Side-chain requirements of a minibinder against D-aminoacyl-tRNA deacylase

The target is the D-aminoacyl-tRNA deacylase of Photorhabdus laumondii subsp. laumondii, an enzyme that removes D-amino acids from mischarged tRNAs. The site comprises a strand edge near its C-terminus, the loop and strand that follow, and neighboring hydrophobic side chains.

Target sequence: MIALIQRVTQANVVVKNEVVGEIGHGLLVLLGVEKGDDQQKAKRLCEKVIGYRIFSDEQDKMNLNVQQIGGSLLVVSQFTLAADTQKGMRPSFSGGAAPDKADELYRYFVEQCRQSGVKTEIGRFAADMKVSLTNDGPVTFWLQV

Starting minibinder, 63 residues: RRRSWIVDKTFTDTAEMIAFVFEVDRLYWADPERRLARLLSEEMDLDGRGNATYVIRVRRVSR

Backbone model:
Amino acid sequence: MIALIQRVTQANVVVKNEVVGEIGHGLLVLLGVEKGDDQQKAKRLCEKVIGYRIFSDEQDKMNLNVQQIGGSLLVVSQFTLAADTQKGMRPSFSGGAAPDKADELYRYFVEQCRQSGVKTEIGRFAADMKVSLTNDGPVTFWLQV
Amino acid sequence: RRRSWIVDKTFTDTAEMIAFVFEVDRLYWADPERRLARLLSEEMDLDGRGNATYVIRVRRVSR
Repeated sequence: MIALIQRVTQANVVVKNEVVGEIGHGLLVLLGVEKGDDQQKAKRLCEKVIGYRIFSDEQDKMNLNVQQIGGSLLVVSQFTLAADTQKGMRPSFSGGAAPDKADELYRYFVEQCRQSGVKTEIGRFAADMKVSLTNDGPVTFWLQV
Repeated sequence: RRRSWIVDKTFTDTAEMIAFVFEVDRLYWADPERRLARLLSEEMDLDGRGNATYVIRVRRVSR
């Protein structure tokens, strides 16, 4: 399971000219669900994302995670993240999970984030989404379990 | 006062977009004058079927 995380000052998701998810300071999370993923991997990835120390402390050192700064997550499903990062330049689609399984584990991942006490916003499943963000940095990481 | 995009790139391939974002991050942090080039915004059109258009804009913020 893959999370491409970007540190943001703000991000949102718009569907049909309506904001359906919005955060301030925190992380935009593009989530890629792979074949063979399960709830255990989703939970481990959630712990890794929330615990990742990429926010500045009082001494301007990246020692704080998103939860410690009271930040939020905006989680957007992008299963081509799994397919497009496999071997070769042509996506095989064999690396990504089937849509129903991807949606199930996406929802489980979000639920784990919320149960950890982090404010978690989401896009709209199966909708045409316009995602916008302003980088805080830039700070970008590929997290995988 | 002229604030224009120093980068305005569009991708339809997720792997190419990712490679470019990491390259921008690398160049930003390697630059001793880091405040002169900053990734300011990204926009993504996602259709729920895996089709995507990524617009990545970097603006020089020096002041």

All complexes described here are modeled, and the binding outcomes drawn from them are predictions rather than measurements.

In the starting model, the binder's second strand pairs with the target's strand edge, with backbone hydrogen bonds from binder E42, M44 and L46 to target L133, V131 and M129. On the binder's first helix, I18, V21 and F22 cover a patch formed by target L4 and T140 to W142, while D25, Y28 and W29 gather around target P138. Each round makes one or two replacements in the current lead, the best design so far.

Round 1. The predicted effect of D47Y on binding is strongly detrimental. Binder D47, on the second strand, only grazes target A127 and D128, yet with tyrosine the binder has no reliable placement. A large ring may be hard to fit beside this target loop. The starting design remains the current lead.

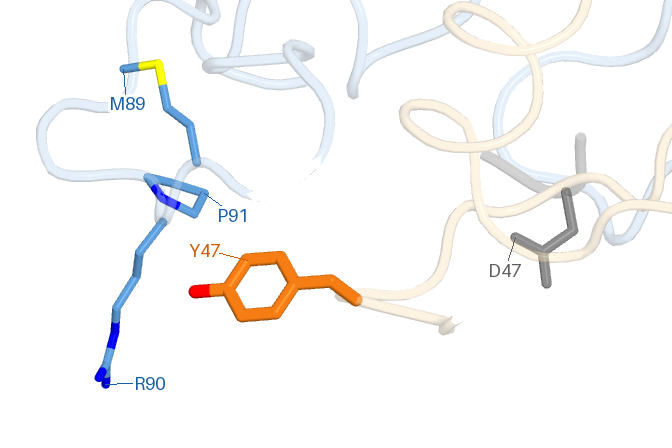
D47Y with target M89, R90 and P91, the old binder overlaid on the new pose; in all close-ups the old side chain is gray, the new one orange and the target's residues blue. These views use one predicted model apiece and draw its polar contacts as dashes; the text follows the consensus of the predictions, so the two can differ.

Round 2. The modeled complex suggests that E43W makes little difference to binding. Binder E43, on the same strand, brushes target V131 and S132, whereas tryptophan rests against S132, and binder R38 gains a hydrogen bond to the target G137 backbone. The added surface brings no evident benefit, and the replacement is dropped.

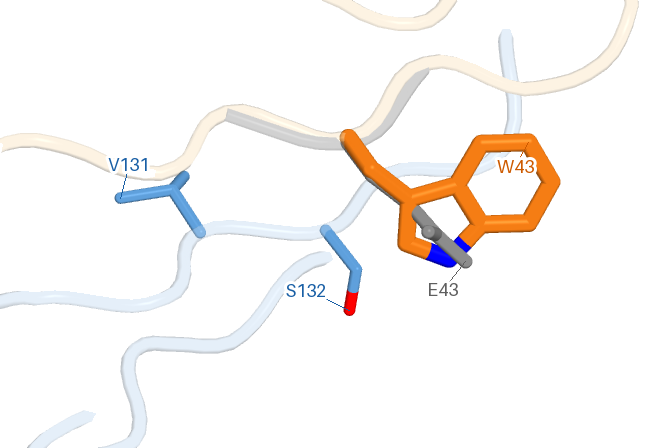
E43W beside target V131 and S132.

Round 3. I18Y/R38Q leaves the binder's predicted hold far looser than the current lead's. Binder I18 lies against target L4 and W142, while R38 skims target N135 to G137; the variant cannot be placed with confidence. A larger, hydroxyl-bearing ring may crowd the hydrophobic patch, but the two replacements are not separated, and both are discarded.

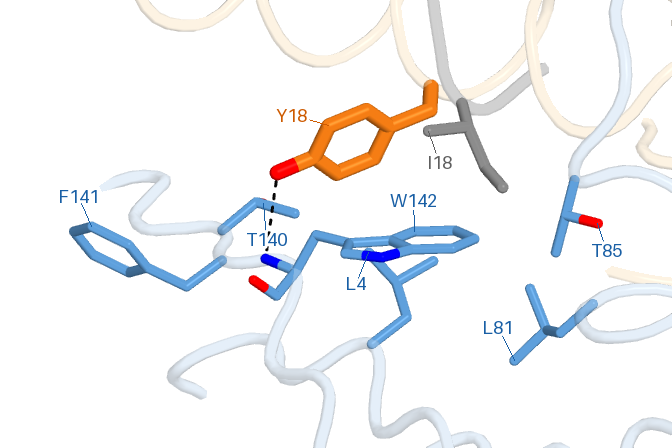
I18Y among target L4, L81, T85 and T140 to W142.

Round 4. Applied to this binder, D25S is predicted to be detrimental. Binder D25 touches target P138 and hydrogen-bonds to the T140 backbone. Serine bonds to the P138 backbone instead, and binder W29 loses its own bond there. The shorter side chain probably cannot span P138 and T140, and aspartate stays.

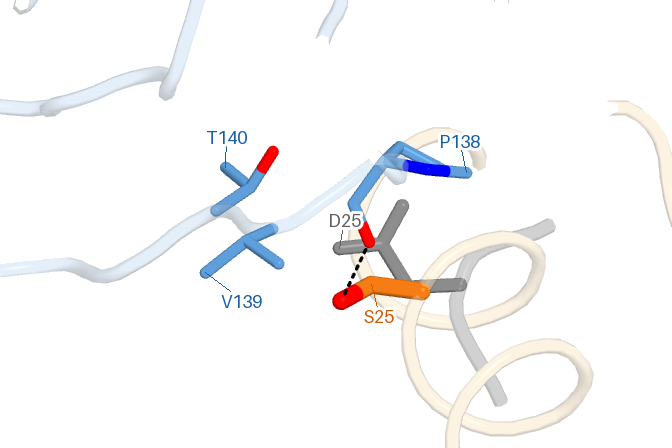
D25S beside target P138, V139 and T140.

Round 5. The computed effect of Y28M/M44V is unfavorable. At binder position 28, methionine keeps contact with target P138 but not G137. Valine gives up the packing of M44 against target L30 and V131, and its backbone bond moves from V131 to M129. The pose shifts, and binder E42 loses target Q6 and L133. Disturbed strand pairing is a plausible cause, although neither replacement is tested alone. Neither is kept.

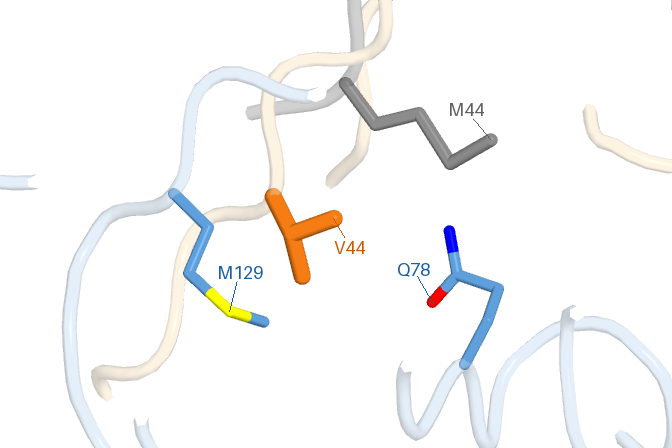
M44V with target Q78 and M129, the old binder overlaid on the new pose.

Round 6. The model suggests that Y28F leaves binding essentially unchanged. Binder Y28 lies against target G137 and P138, and phenylalanine retains the proline contact, while binder R38 and L39 find new contacts nearby. The hydroxyl appears dispensable, but the current lead stands.

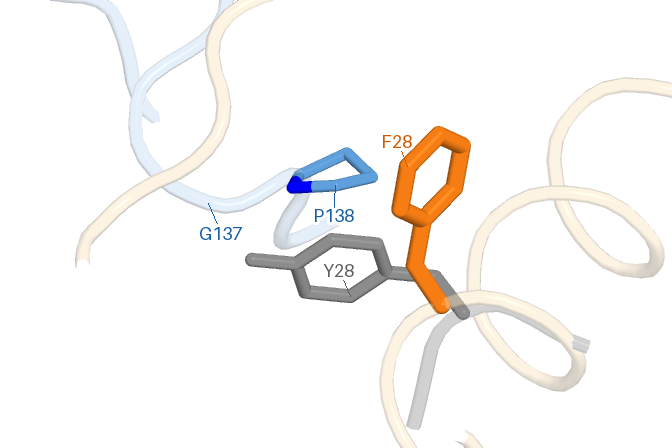
Y28F beside target G137 and P138.

Round 7. D25L leaves the modeled hold on the target looser. Leucine spreads over target P138, V139 and T140, but its side chain cannot reproduce the aspartate's hydrogen bond to the T140 backbone, and binder W29 again loses its bond to P138. In this background, wider packing seems not to repay the lost polar contacts, and leucine is set aside.

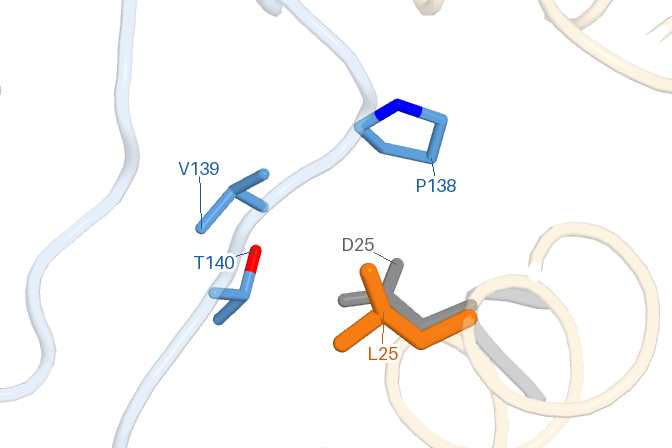
D25L beside target P138, V139 and T140.

Round 8. R49L is predicted to be highly detrimental to binding. Binder R49 sits in the loop after the second strand, in marginal contact with target F79. Leucine might seem a natural partner for that ring, but no dependable complex emerges. So light a contact does not explain the loss, and arginine stays.

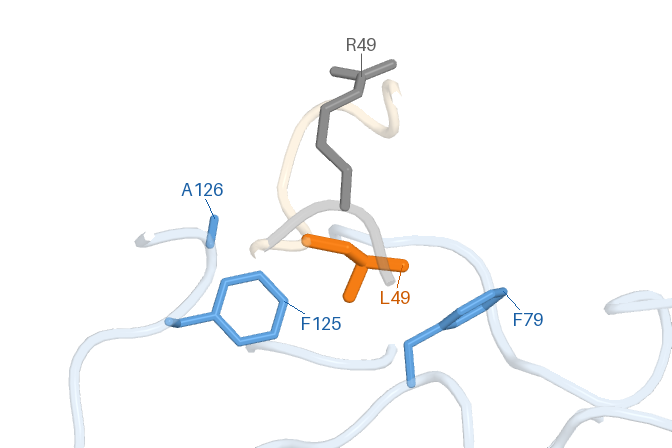
R49L with target F79, F125 and A126.

Round 9. The expected effect of R49W on binding is severely unfavorable. An aromatic side chain replaces the arginine that grazes target F79, and the binder's position again becomes uncertain. Together with leucine, this suggests that the binder loop tolerates hydrophobic residues poorly here. The current lead is unchanged.

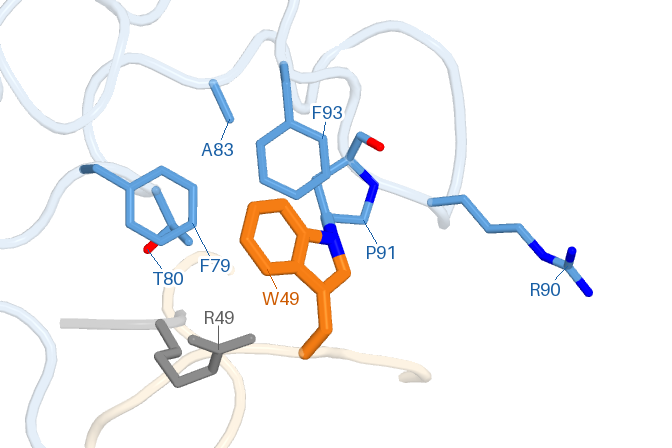
R49W with target F79, T80, A83, R90, P91 and F93, the old binder overlaid on the new pose.

Round 10. Modeling suggests that G48F greatly loosens binding. Binder G48 lies at the fringe of target F79, A126 and A127, and with phenylalanine no trustworthy pose is found. Glycine allows backbone angles that other residues resist, so the loop may need either its flexibility or its small size. It is retained.

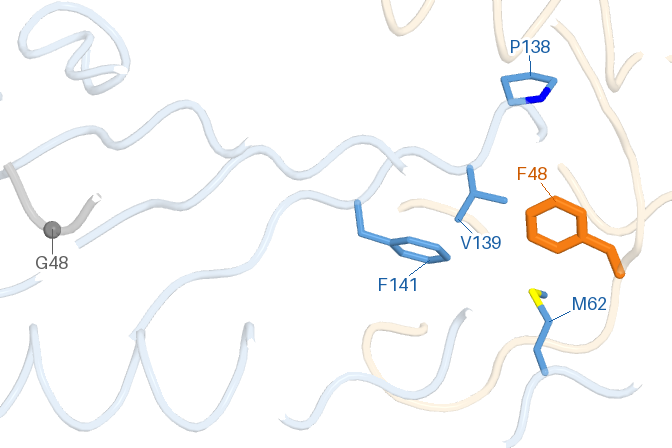
G48F with target M62, P138, V139 and F141, the old binder overlaid on the new pose.

Round 11. R38N leaves the predicted hold about as it was. Where arginine skims target N135 to G137, asparagine makes a backbone-to-backbone hydrogen bond with G137; elsewhere, binder I18 loses contact with target W142. The long, charged side chain appears unnecessary at this position, but the replacement is not adopted.

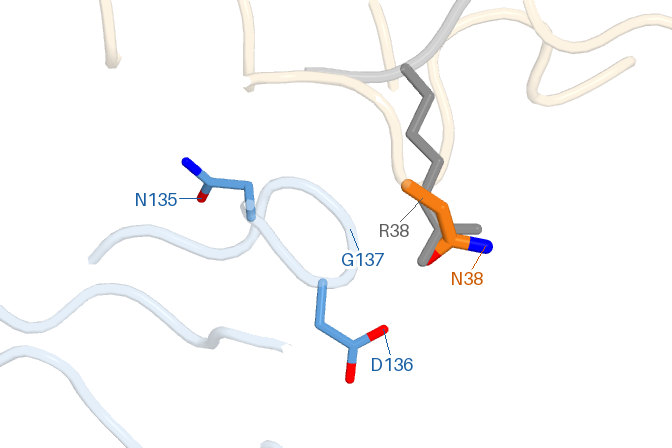
R38N with target N135, D136 and G137, the old binder overlaid on the new pose.

Round 12. Applied to the current lead, Y28S is predicted to be neutral. Serine still touches target P138, though not G137, and binder D25 adds packing against target V139 and T140. Since both phenylalanine and serine are tolerated, position 28 seems to need neither the phenol group nor bulk. The lead keeps tyrosine.

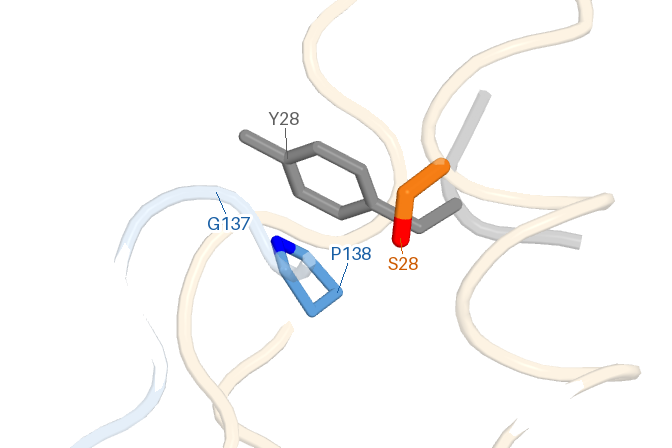
Y28S beside target G137 and P138.

Round 13. The predicted effect of E43R on binding is strongly favorable. Arginine, like glutamate, only brushes target V131 and S132. Along the strand, however, the binder S41 backbone gains a hydrogen bond to target N135, and binder R38 gains one to the G137 backbone. The charge reversal may help seat the strand, but the R38 bond also appears with the neutral E43W, and the contacts do not account for so large a gain. This variant becomes the current lead.

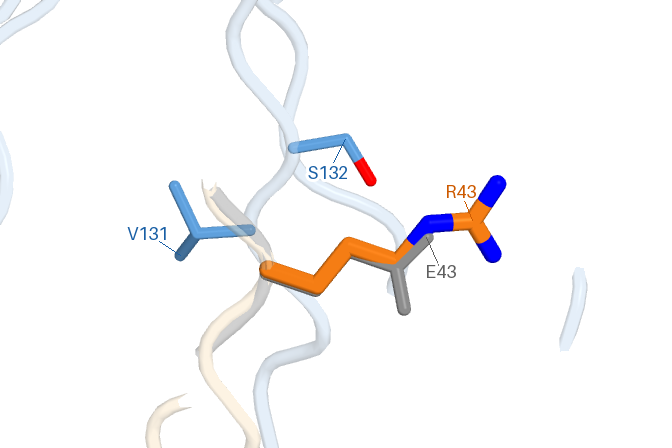
E43R beside target V131 and S132.

Round 14. The modeled complex suggests that E42M/R49N tightens binding slightly. Methionine loses the glutamate's hydrogen bond to target Q6 but preserves backbone pairing and packing with L133, a suitably nonpolar partner. Asparagine grazes target F79 as arginine did, consistent with a loop that accepts polar residues. The binder helix loses contacts with target L4, W142 and the T140 backbone. The small gain cannot be assigned to either replacement, and both join E43R in the current lead.

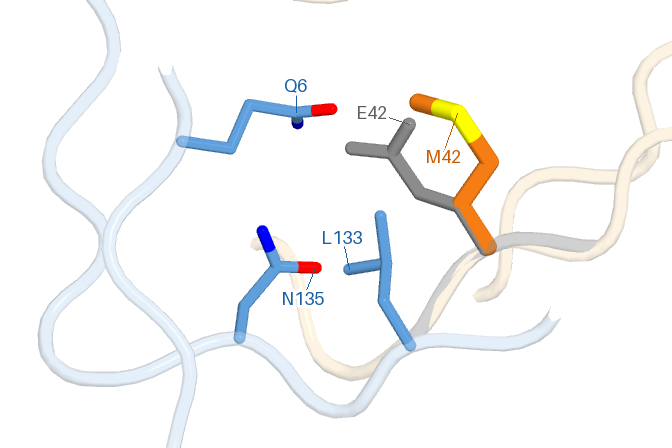
E42M with target Q6, L133 and N135.

Round 15. L39I/L46F leaves the computed hold much as it was. At binder position 39, isoleucine keeps target N135 but loses P138. Phenylalanine preserves the backbone bond and packing of L46 with target M129 and also reaches V76, Q78 and V131. Binder T14 and F22 meanwhile lose packing against target T80 and F141, which may offset the added burial. The pair is not carried forward.

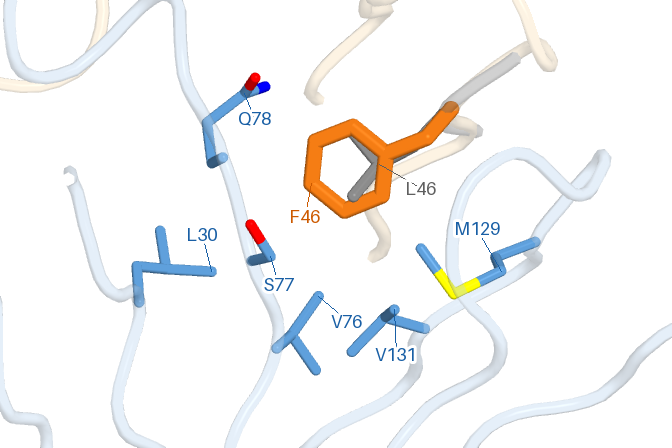
L46F among target L30, V76, S77, Q78, M129 and V131.

Round 16. F22L/D25L is predicted to be neutral for binding. Binder F22 contacts target L4, T140 and F141, whereas L22 has no persistent partner. L25 lies against target P138 and T140 without the aspartate's hydrogen bond. Neutrality is surprising after round 7; new hydrogen bonds from binder T14 to target D84 may compensate, or the changed background may matter. The current lead stands.

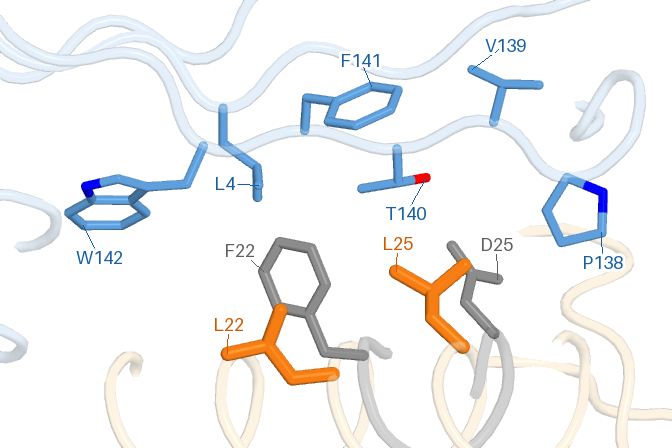
F22L/D25L with target L4 and P138 to W142.

Round 17. The modeled effect of L39I alone is neutral. Isoleucine packs against target N135 and P138 just as leucine does, so the branching of this side chain seems unimportant. Binder F22 regains target W142 and binder W29 bonds to the P138 backbone, without an evident advantage. Leucine stays.

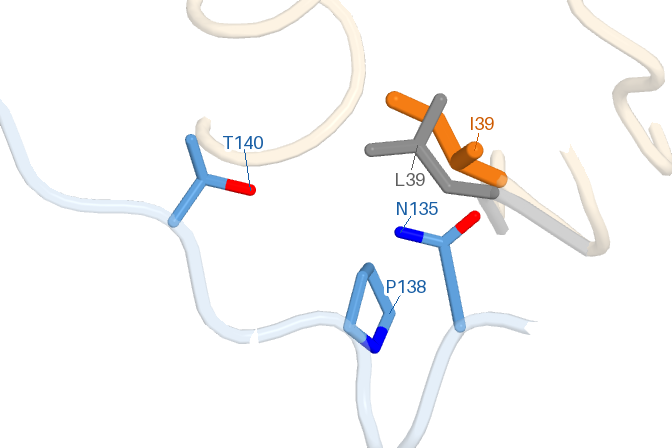
L39I with target N135, P138 and T140.

Round 18. The model suggests that D25E binds slightly more tightly than the current lead. In that lead, binder D25 touches target P138 and hydrogen-bonds to T140. Glutamate keeps both contacts, recovers the bond to the T140 backbone and packs along V139 and T140. The contacts of binder I18 with target L4 and of W29 with P138 also return. The extra methylene plausibly combines leucine's reach with aspartate's polar end, and D25E enters the current lead.

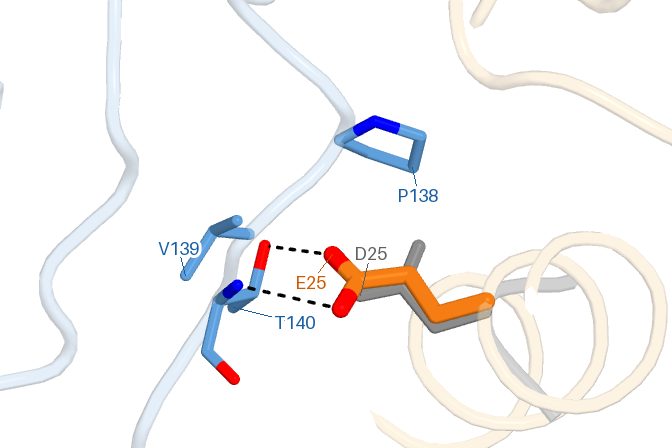
D25E beside target P138, V139 and T140.

Round 19. F22M/E25D leaves the predicted hold slightly looser. Methionine keeps target T140 but loses the ring's contacts with L4 and F141. Aspartate retains the hydrogen bonds to T140 but not the packing along V139 and T140, and binder I18 parts from target L4. Undoing round 18 could be enough to explain the loss, so methionine's share is uncertain. Neither replacement is kept.

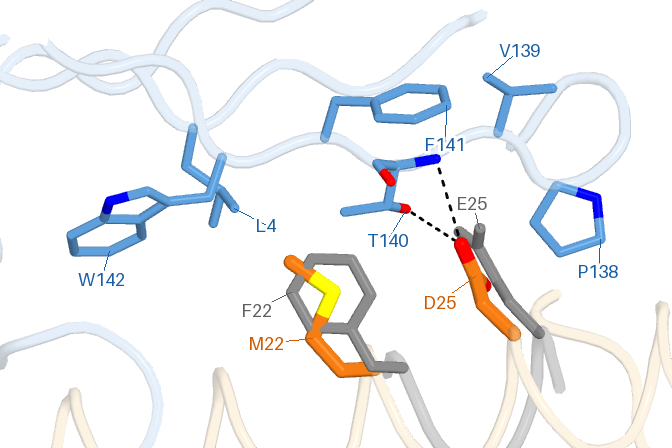
F22M/E25D with target L4 and P138 to W142.

The best design overall is the lead from round 18, D25E/E42M/E43R/R49N. It is predicted to bind far better than the starting design, and its interface is modeled with confidence.

Final sequence: RRRSWIVDKTFTDTAEMIAFVFEVERLYWADPERRLARLLSMRMDLDGNGNATYVIRVRRVSR

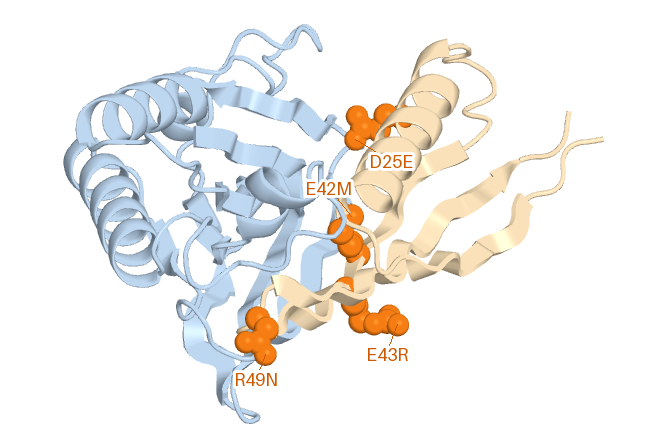
The final complex, with the target in pale blue, the binder in pale orange and the side chains that differ from the start as orange spheres.

The predictions favor a binder whose second strand pairs with the target from M129 to N135, through the backbones of binder L40, M42, M44 and L46. Nonpolar side chains suit this strand, with methionine at position 44 reaching target L30 and V131; the variant with valine there shifts its pose and fares worse. Arginine at binder position 43 gives the largest predicted gain despite scant direct contact, whereas tryptophan adds nothing.

On the binder helix, the favored arrangement has hydrophobic I18, V21 and F22 over target L4 and T140 to W142, although the ring at position 22 is not shown to be essential. Position 25 does best as glutamate, which both packs along target P138 to T140 and hydrogen-bonds to T140. Binder T14 and Y54 supply further, untested hydrogen bonds to target T80 and Q78, while positions 28, 38 and 39 tolerate the single replacements tried.

The models disfavor serine or leucine as a lone replacement at binder position 25, and they cast doubt on tyrosine at 18. Above all, they disfavor large hydrophobic residues at binder positions 47 to 49, where glycine flanked by polar side chains is preferred even though these residues scarcely meet the target.